Swaps in a minibinder against a DUF2947 family protein

The target was a DUF2947 family protein from Flavobacteriales.

Target sequence: MKDFEKQMTQYWMKEFPSVWSFLGSPEEAGKIPTEHKDQIHFLNEKGTVLIEQFLESSKMTKGFPFKPFNDYFKRIEDFRITENCDTEIKEWLYNKGIPFSKYVFIDYDRSGHALMLTWKMILKYWEGIFFAEDLLVFDSALQWGLFYYHGDQLWFGSEVIFKPKAEAQRTIEMNEILKSLSNANKGYEA

Starting binder sequence: FKFLRFKIKMLKGMQKSLAGFQNTAADPKAGKEDRAQAAEDADKTQYIVDKAIDSIQQHIARILAQ

Computed backbone of the complex, before any changes:
């Protein structure tokens, strides 16, 4: 599973979606700095379906939105988004210790696409990301999760509860998903 | 109220897009495929508009409860 993140880069879209996203209208998205564009990658339809299947197999989203990360993580921290919280939310996110350059995933954006983007871009664009959707930010190793509820509540889960049988089953299911998508890619030439 | 104003700005932009998609979907002069695509885009946009309205309403309710 260590190459999952690298494998997902093949599904990066070359252009931003032509519909609304966390960056706003397509025109607004087109105006962001180039160095930010290079750190934000929407996934095409195949990549988006793979993320959905990956998360389903992980069981991380079980119990959402009522008790996020219930029975998956030992530590759950919450944060209420309020007016004028820009400094507070950025400090809260920064204190999670995730490297700024690390690519993370968003399971769904309002454009209909999953994403890969750096943690820096999560902090930079938090206002657009944490609005109007119930969404999950996570890493490829499933070692933490950040869930946003559109009522402006965040939960950050960490410290995975080890369940050897569930881990083995998850590995089997992930491998089958990756194998299935590889076979579907071979069929595209038809 | 910077964050609330941001939410309202984004809602207004999405509502303009929704109206545009709805107009194209209902336009008898548009092609059949263009009408179908606009109807799909209108449905997607409506879903987001509904979530944005709910988010704004909850935000206002929290302000008024202070």
């Amino acid at each position: 599973m260590k190459d999952f993140e690298k494998q997902m880069t093949q599904y990066w879209m070359k252009e931003f979606p032509s519909v609304w996203s966390f960056l706003g209208s397509p025109e607004e998205a087109g105006k962001i700095p180039t160095e930010h564009k290079d750190q934000i990658h929407f996934l095409n339809e195949k990549g988006t379906v793979l993320i959905e299947q990956f998360l389903e197999s992980s069981k991380m989203t079980k119990g959402f939105p009522f008790k996020p990360f219930n029975d998956y993580f030992k530590r759950i921290e919450d944060f209420r988004i309020t007016e004028n919280c820009d400094t507070e939310i950025k400090e809260w996110l920064y204190n999670k210790g995730i490297p700024f350059s690390k690519y993370v995933f968003i399971d769904y954006d309002r454009s209909g696409h999953a994403l890969m983007l750096t943690w820096k871009m999560i902090l930079k664009y938090w206002e657009g990301i944490f609005f109007a959707e119930d969404l999950l930010v996570f890493d490829s190793a499933l070692q933490w999760g950040l869930f946003y509820y559109h009522g402006d509540q965040l939960w950050f889960g960490s410290e995975v509860i080890f369940k050897p049988k569930a881990e083995a089953q998850r590995t089997i299911e992930m491998n089958e998903i990756l194998k299935s998508l590889s076979n579907a890619n071979k069929g595209y030439e038809a | 109220f910077k964050f609330l104003r941001f939410k309202i700005k984004m809602l207004k932009g999405m509502q303009k897009s929704l109206a545009g998609f709805q107009n194209t979907a209902a336009d008898p002069k548009a092609g059949k495929e263009d009408r179908a695509q606009a109807a799909e885009d209108a449905d997607k946009t409506q879903y987001i508009v509904d979530k944005a309205i709910d988010s704004i309403q909850q935000h206002i309710a929290r302000i008024l409860a202070q």

All structures and binding outcomes described here were computed, not measured.

Round 1. L4H+S17W changed the binder's first helix, where the Leu4 backbone hydrogen-bonded to target Glu83 and Ser17 to target Trp20. For this binder, the pair was predicted to hinder binding severely. No reliable pose emerged, and the starting design remained the running best. Tryptophan may have crowded the target's Trp20 loop, but the two swaps could not be judged separately.

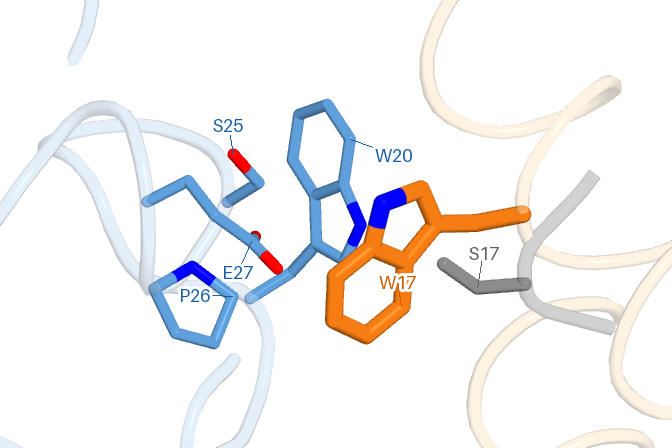
S17W near target Trp20, Ser25 and Pro26, with the old side chain gray, the new one orange and target residues blue. The close-ups each come from a single predicted structure, whose polar contacts are dashed; the discussion ignores those that don't recur across predictions.

Round 2. F3K+G13Y replaced Phe3, which lay against target Ile81, Trp126 and Glu127, and Gly13, which grazed target Trp20. Next to the running best, the variant was predicted to bind worse. Lys3 kept the Ile81 contact and a backbone bond to target Glu83 but lost Trp126 and Glu127. Tyr13 settled against Trp20 as binder Met14 left it, so the packing gained perhaps failed to repay the packing lost.

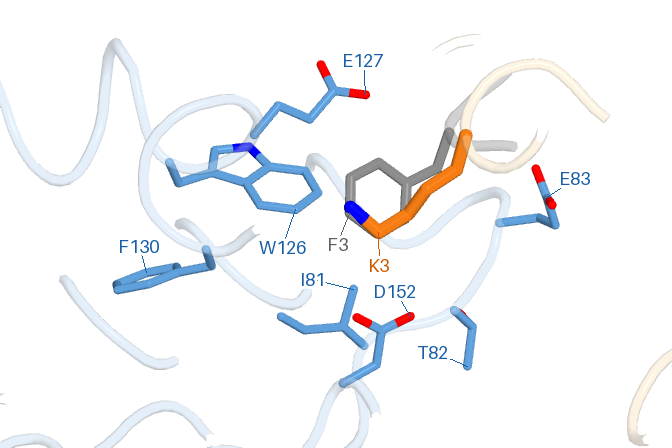
F3K among target Ile81, Glu83, Trp126 and Glu127.

Round 3. K7H+A52R altered one residue on each binder helix. Both had touched target Phe131, and Lys7 also formed a salt bridge with target Asp152. When the swaps were introduced, the modelled complex was far weaker, with no dependable placement. Losing the bridge or forcing a long, charged side chain beside Phe131 could have been responsible.

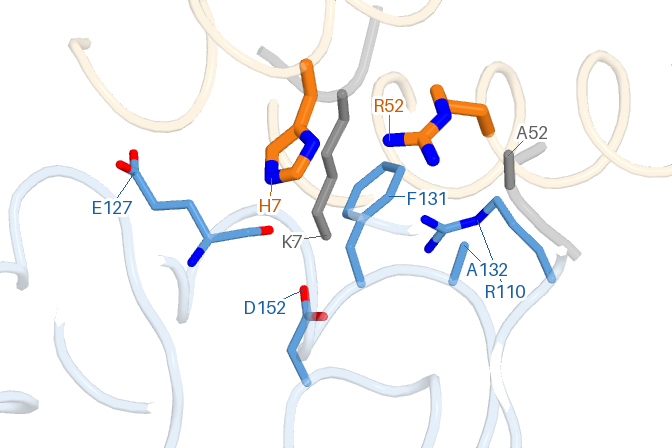
K7H+A52R with target Arg110, Phe131 and Asp152.

Round 4. K2I+A52L replaced Lys2, whose backbone bonded to target Glu83, and Ala52, which rested on target Phe131. I'd call the pair a heavy loser for predicted binding. The binder found no convincing position, leaving no contacts to explain why. A branched, nonpolar leucine may have fitted poorly beside that loop, or the Lys2 charge may have mattered.

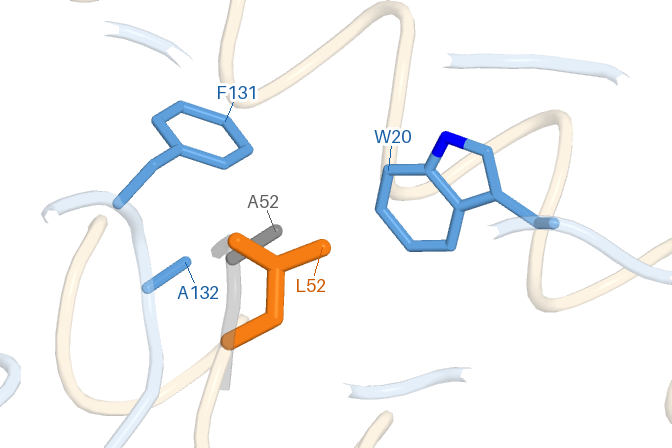
A52L with target Trp20, Phe131 and Ala132.

Round 5. F3R+F6A+M14H removed three large hydrophobic side chains from the first helix. On the target, Phe3 had touched Ile81, Trp126 and Glu127; Phe6, Glu127 and Gly128; and Met14, Trp20 and Phe131. In this model, the swaps appeared to leave the binder better at binding, and it became the running best. Arg3 stayed against Ile81, formed salt bridges with target Glu127 and Asp152, and hydrogen-bonded to the target backbone at Glu127 and Phe130. Ala6 only brushed Glu127, while His14 bonded to the backbone of target Gly24 and lay against the adjoining Ser25 and Pro26. Arginine probably suited this acidic site because its broad tip can donate several hydrogen bonds, whereas lysine had made no bridge there. Credit still belonged to the three swaps jointly.

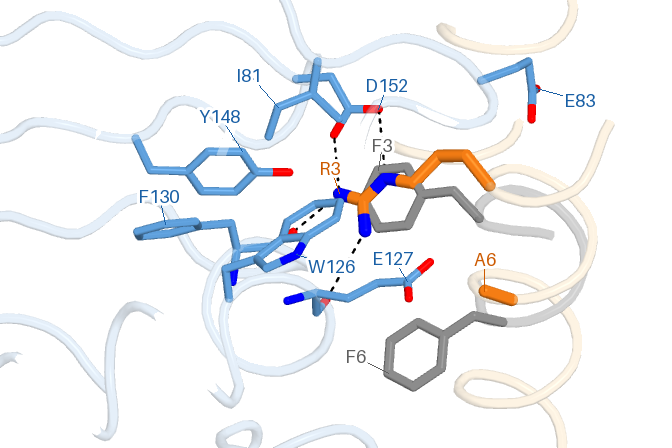
F3R+F6A with target Ile81, Glu83, Glu127, Phe130 and Asp152.

Round 6. K44Y+A52H changed the second helix, where Lys44 touched target Val19 and bonded to the backbone of target Ser111, and Ala52 met target Phe131. Set against the running best, the variant showed superior predicted binding and was carried forward. The pose shifted: Tyr44 hydrogen-bonded to the target's Tyr108 and Arg110 backbone, while His52 nestled against target Ala132 and Glu133, bonding to the latter. Binder Ala6 now reached Phe131. The two rings plausibly anchored the helix across both loops, though neither was tested alone.

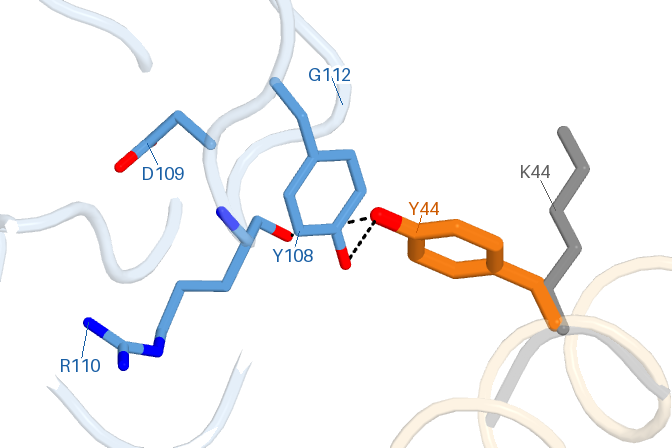
K44Y near target Tyr108 and Arg110, with the old binder laid onto the new pose.

Round 7. F1H+L11M+H59R changed three lightly engaged binder residues: Phe1 grazed target Glu83, Leu11 had no lasting contact, and His59 skimmed target Glu83 and Asp152. For this binder, the trio greatly hindered predicted binding. No trustworthy pose remained, and the sparse original contacts did not explain the loss.

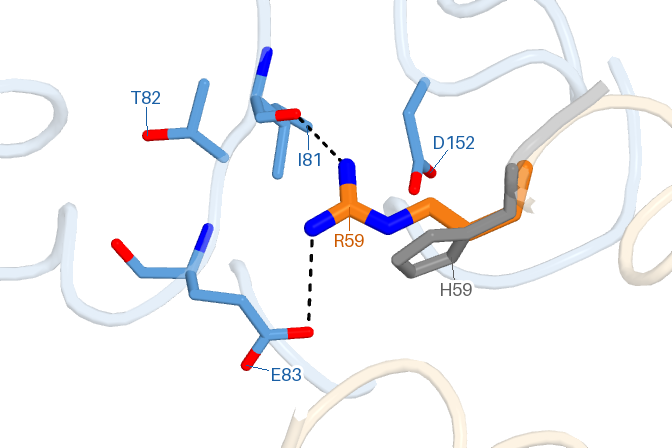
H59R with target Ile81, Glu83 and Asp152.

Round 8. L11M+H59R kept Phe1 while again replacing the unengaged Leu11 and His59, at the fringe of target Glu83 and Asp152. Next to the running best, this variant was expected to bind far worse, and its placement was unresolved. F1H was therefore not needed for the previous failure, although either remaining swap could have caused it.

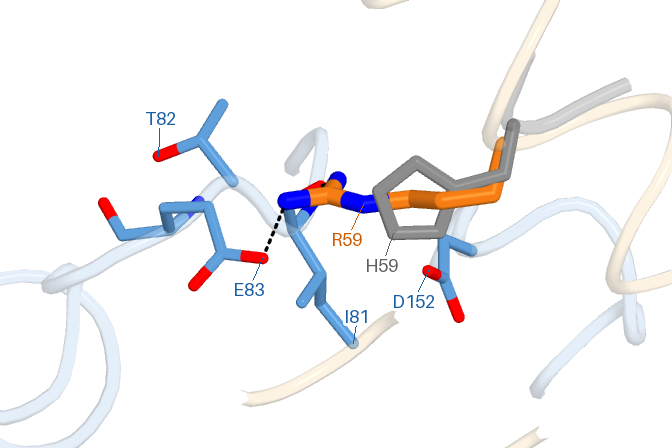
H59R beside target Ile81, Thr82, Glu83 and Asp152.

Round 9. K7D+M10I replaced two binder residues that lay against target Phe131. Lys7 also paired with target Asp152, and Met10 touched target Trp20. With these swaps, the computed complex was much weaker and lacked a settled pose. Aspartate probably repelled Asp152, and the shorter, branched isoleucine may have lacked methionine's flexible reach.

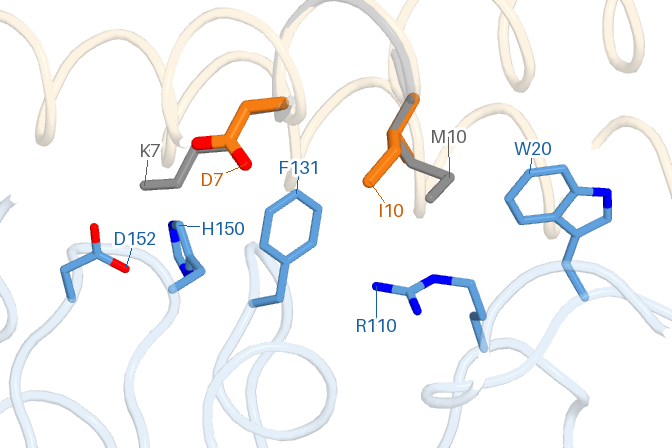
K7D+M10I laid onto the earlier design's pose, with target Trp20, Phe131 and Asp152.

Round 10. A6F+H59R restored phenylalanine where Ala6 sat against target Phe131, and replaced His59, loosely touching target Glu83 and Asp152. I'd call this a loser for predicted binding by a wide margin. The binder could not be placed with confidence. Arg59 was a recurring suspect, but a ring at position 6 might also have suited the shifted pose poorly.

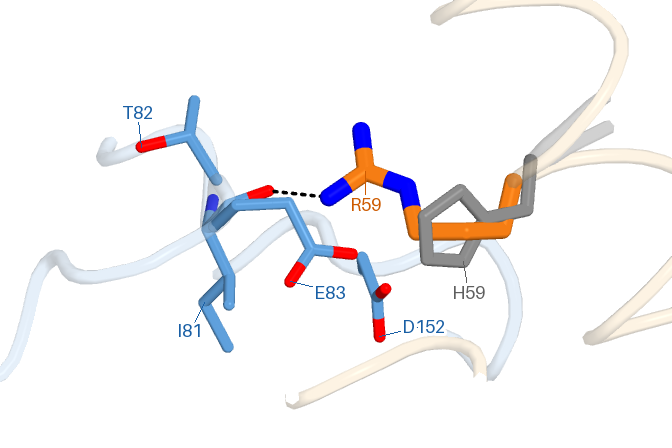
H59R near target Thr82, Glu83 and Asp152.

Round 11. Y44K+Y47H removed two binder tyrosines: Tyr44 bonded to the target's Tyr108 and Arg110 backbone, and Tyr47 brushed Tyr108. In this model, the swaps appeared to leave the binder much worse at binding. Lys44 only skimmed target Arg110 and Ser111, and His47 made no persistent contact. This suggested that the loop was better held by an aromatic ring than by a flexible positive side chain near Arg110.

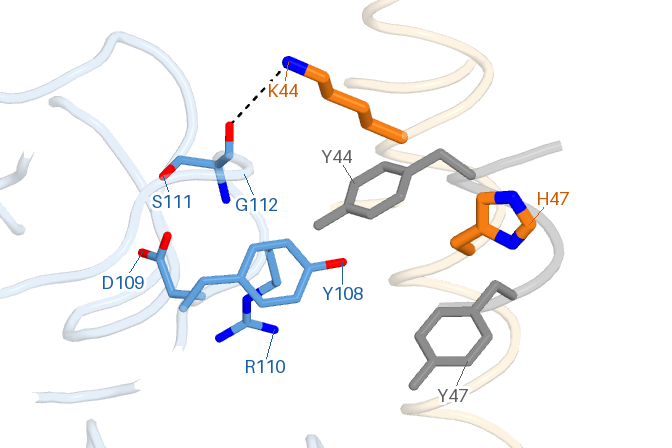
Y44K+Y47H with target Tyr108, Arg110 and Ser111.

Round 12. L4F+H52Y+D54E replaced Leu4, backbone-bonded to target Glu83; His52, bonded to target Glu133; and Asp54, bonded to target His150. Set against the running best, the variant's computed binding was far inferior. Phe4 and Glu54 kept their predecessors' contacts. Tyr52 bonded to target Arg110 and touched target Phe131 and Ala132, but both it and binder Lys51 lost Glu133. That loss was a plausible cause, though not an isolated one.

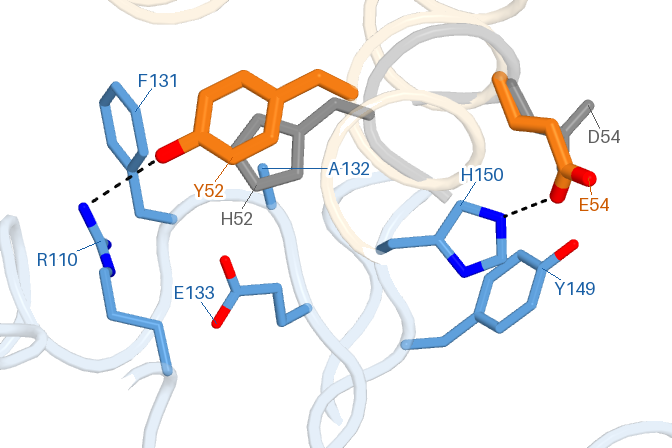
H52Y+D54E with target Arg110, Phe131, Glu133 and His150.

Round 13. K7N+M10L replaced Lys7, the partner of target Asp152 and Phe131, and Met10, which leaned on target Trp20 and Phe131. Once the swaps were introduced, the predicted complex was far weaker, without a credible pose. Neutral asparagine would not repel Asp152, so losing the salt bridge may have been enough, unless methionine's unbranched shape was what mattered.

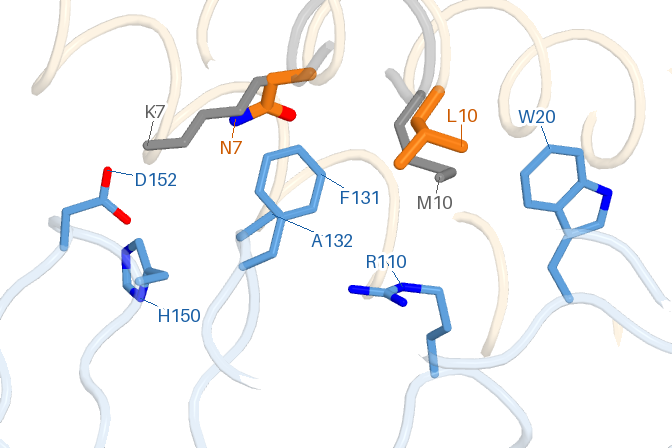
K7N+M10L with target Trp20, Phe131 and Asp152.

Round 14. Y44F+Q58L removed polar groups from the second helix. Tyr44 had bonded to the target's Tyr108 and Arg110 backbone, while Gln58 bonded to target Tyr149 and touched both it and Gly151. I'd call the pair a winner for predicted binding, and it became the running best. Phe44 lay against target Tyr108, Arg110 and Gly112, and Leu58 still covered Tyr149 and Gly151. Binder Met10 gained packing against Arg110, as did binder Tyr47 against Tyr108. Nonpolar fit apparently outweighed hydrogen bonding at one or both sites, perhaps because water competes for surface hydrogen bonds.

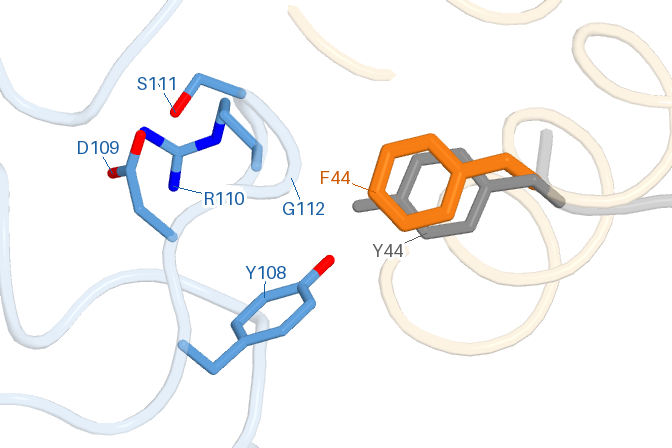
Y44F with target Tyr108, Arg110 and Gly112.

Round 15. F1H+L11M changed Phe1, in glancing contact with target Glu83, and Leu11, which had no steady partner on the target. For this binder, the pair was predicted to hinder binding. Neither new residue gained a contact, and binder Met10 came away from target Arg110. Any effect was probably indirect, perhaps through altered packing within the binder.

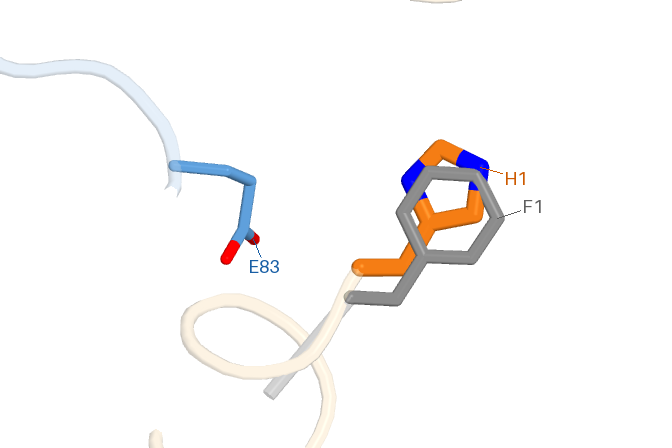
F1H beside target Glu83.

Round 16. A6F+H59R was applied to the newer running best, where Ala6 still met target Phe131 and His59 grazed target Glu83 and Asp152. Next to that design, the variant was modelled to bind far worse. Phe6 kept the Phe131 contact, and Arg59 bridged to both acids and bonded to the backbone of target Ile81. However, binder Lys51 lost its salt bridge to target Asp134, and the Met10 and Tyr47 packing gained in round 14 disappeared. The local gains may have drawn the binder away from its other anchors.

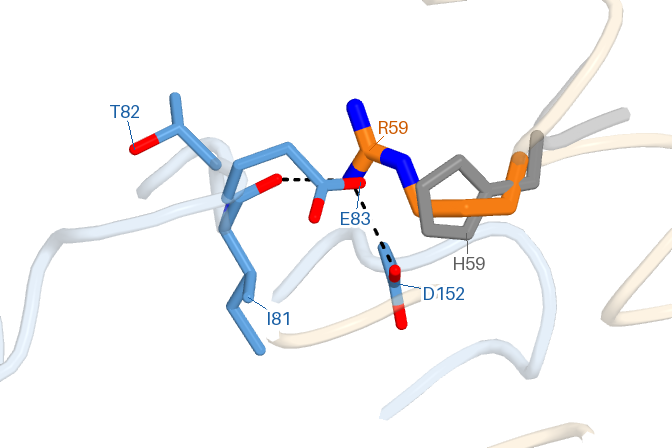
H59R among target Ile81, Glu83 and Asp152.

Round 17. F1H+H59R replaced two binder residues that lightly touched target Glu83, with His59 also skimming target Asp152. With both introduced, the computed complex was much weaker. Arg59 bridged to Asp152, touched target Thr82 and bonded to the adjacent Ile81 backbone, but binder Leu4 lost its bond to Glu83 and Met10 left target Arg110. F1H had cost less alongside L11M, which pointed toward Arg59 disturbing the wider fit.

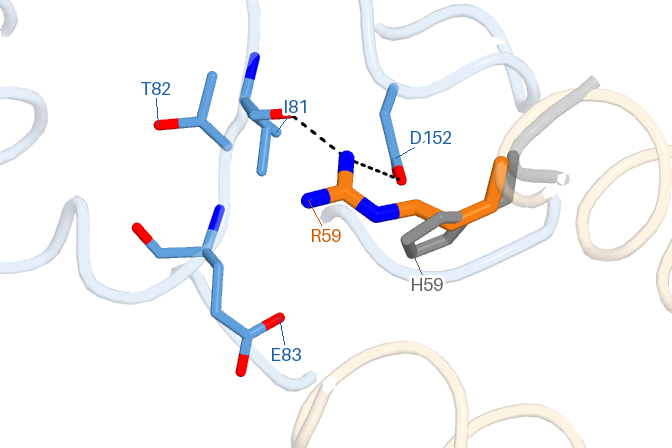
H59R with target Ile81, Thr82 and Asp152.

The best design overall came from round 14. It carried F3R+F6A+M14H+K44F+A52H+Q58L relative to the start and was predicted to bind far better, with a confidently modelled interface.

Final binder sequence: FKRLRAKIKMLKGHQKSLAGFQNTAADPKAGKEDRAQAAEDADFTQYIVDKHIDSIQLHIARILAQ

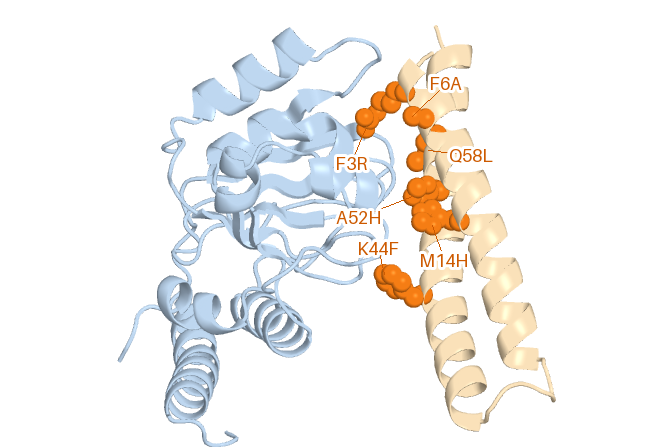
The final complex, with the target pale blue, the binder pale orange and side chains that differ from the start as orange spheres.

On the binder's first helix, the predictions favored backbone hydrogen bonds from positions 2 to 4 to target Glu83, with Arg3 and Lys7 supplying positive charge to target Asp152. Target Phe131 was covered by the small Ala6, the long Lys7 and the flexible Met10. His14 came with a successful set of swaps but was not among the final contacts.

On the second helix, they favored an aromatic ring at 44, preferably phenylalanine, against target Tyr108 and Arg110, histidine at 52 for target Glu133, and nonpolar leucine at 58 against target Tyr149. Binder Lys51 paired with target Asp134, while the short, polar Asp54 and Ser55 bonded to target His150.

The predictions disfavored variants that replaced binder Lys7 and Met10, returned lysine to 44, or placed tryptophan at 17 or arginine, leucine or tyrosine at 52. Every variant with Arg59 fared far worse, even when it formed new salt bridges. Because swaps were always combined, these preferences remained inferences, but together they favored keeping both helices seated over adding contacts at one spot.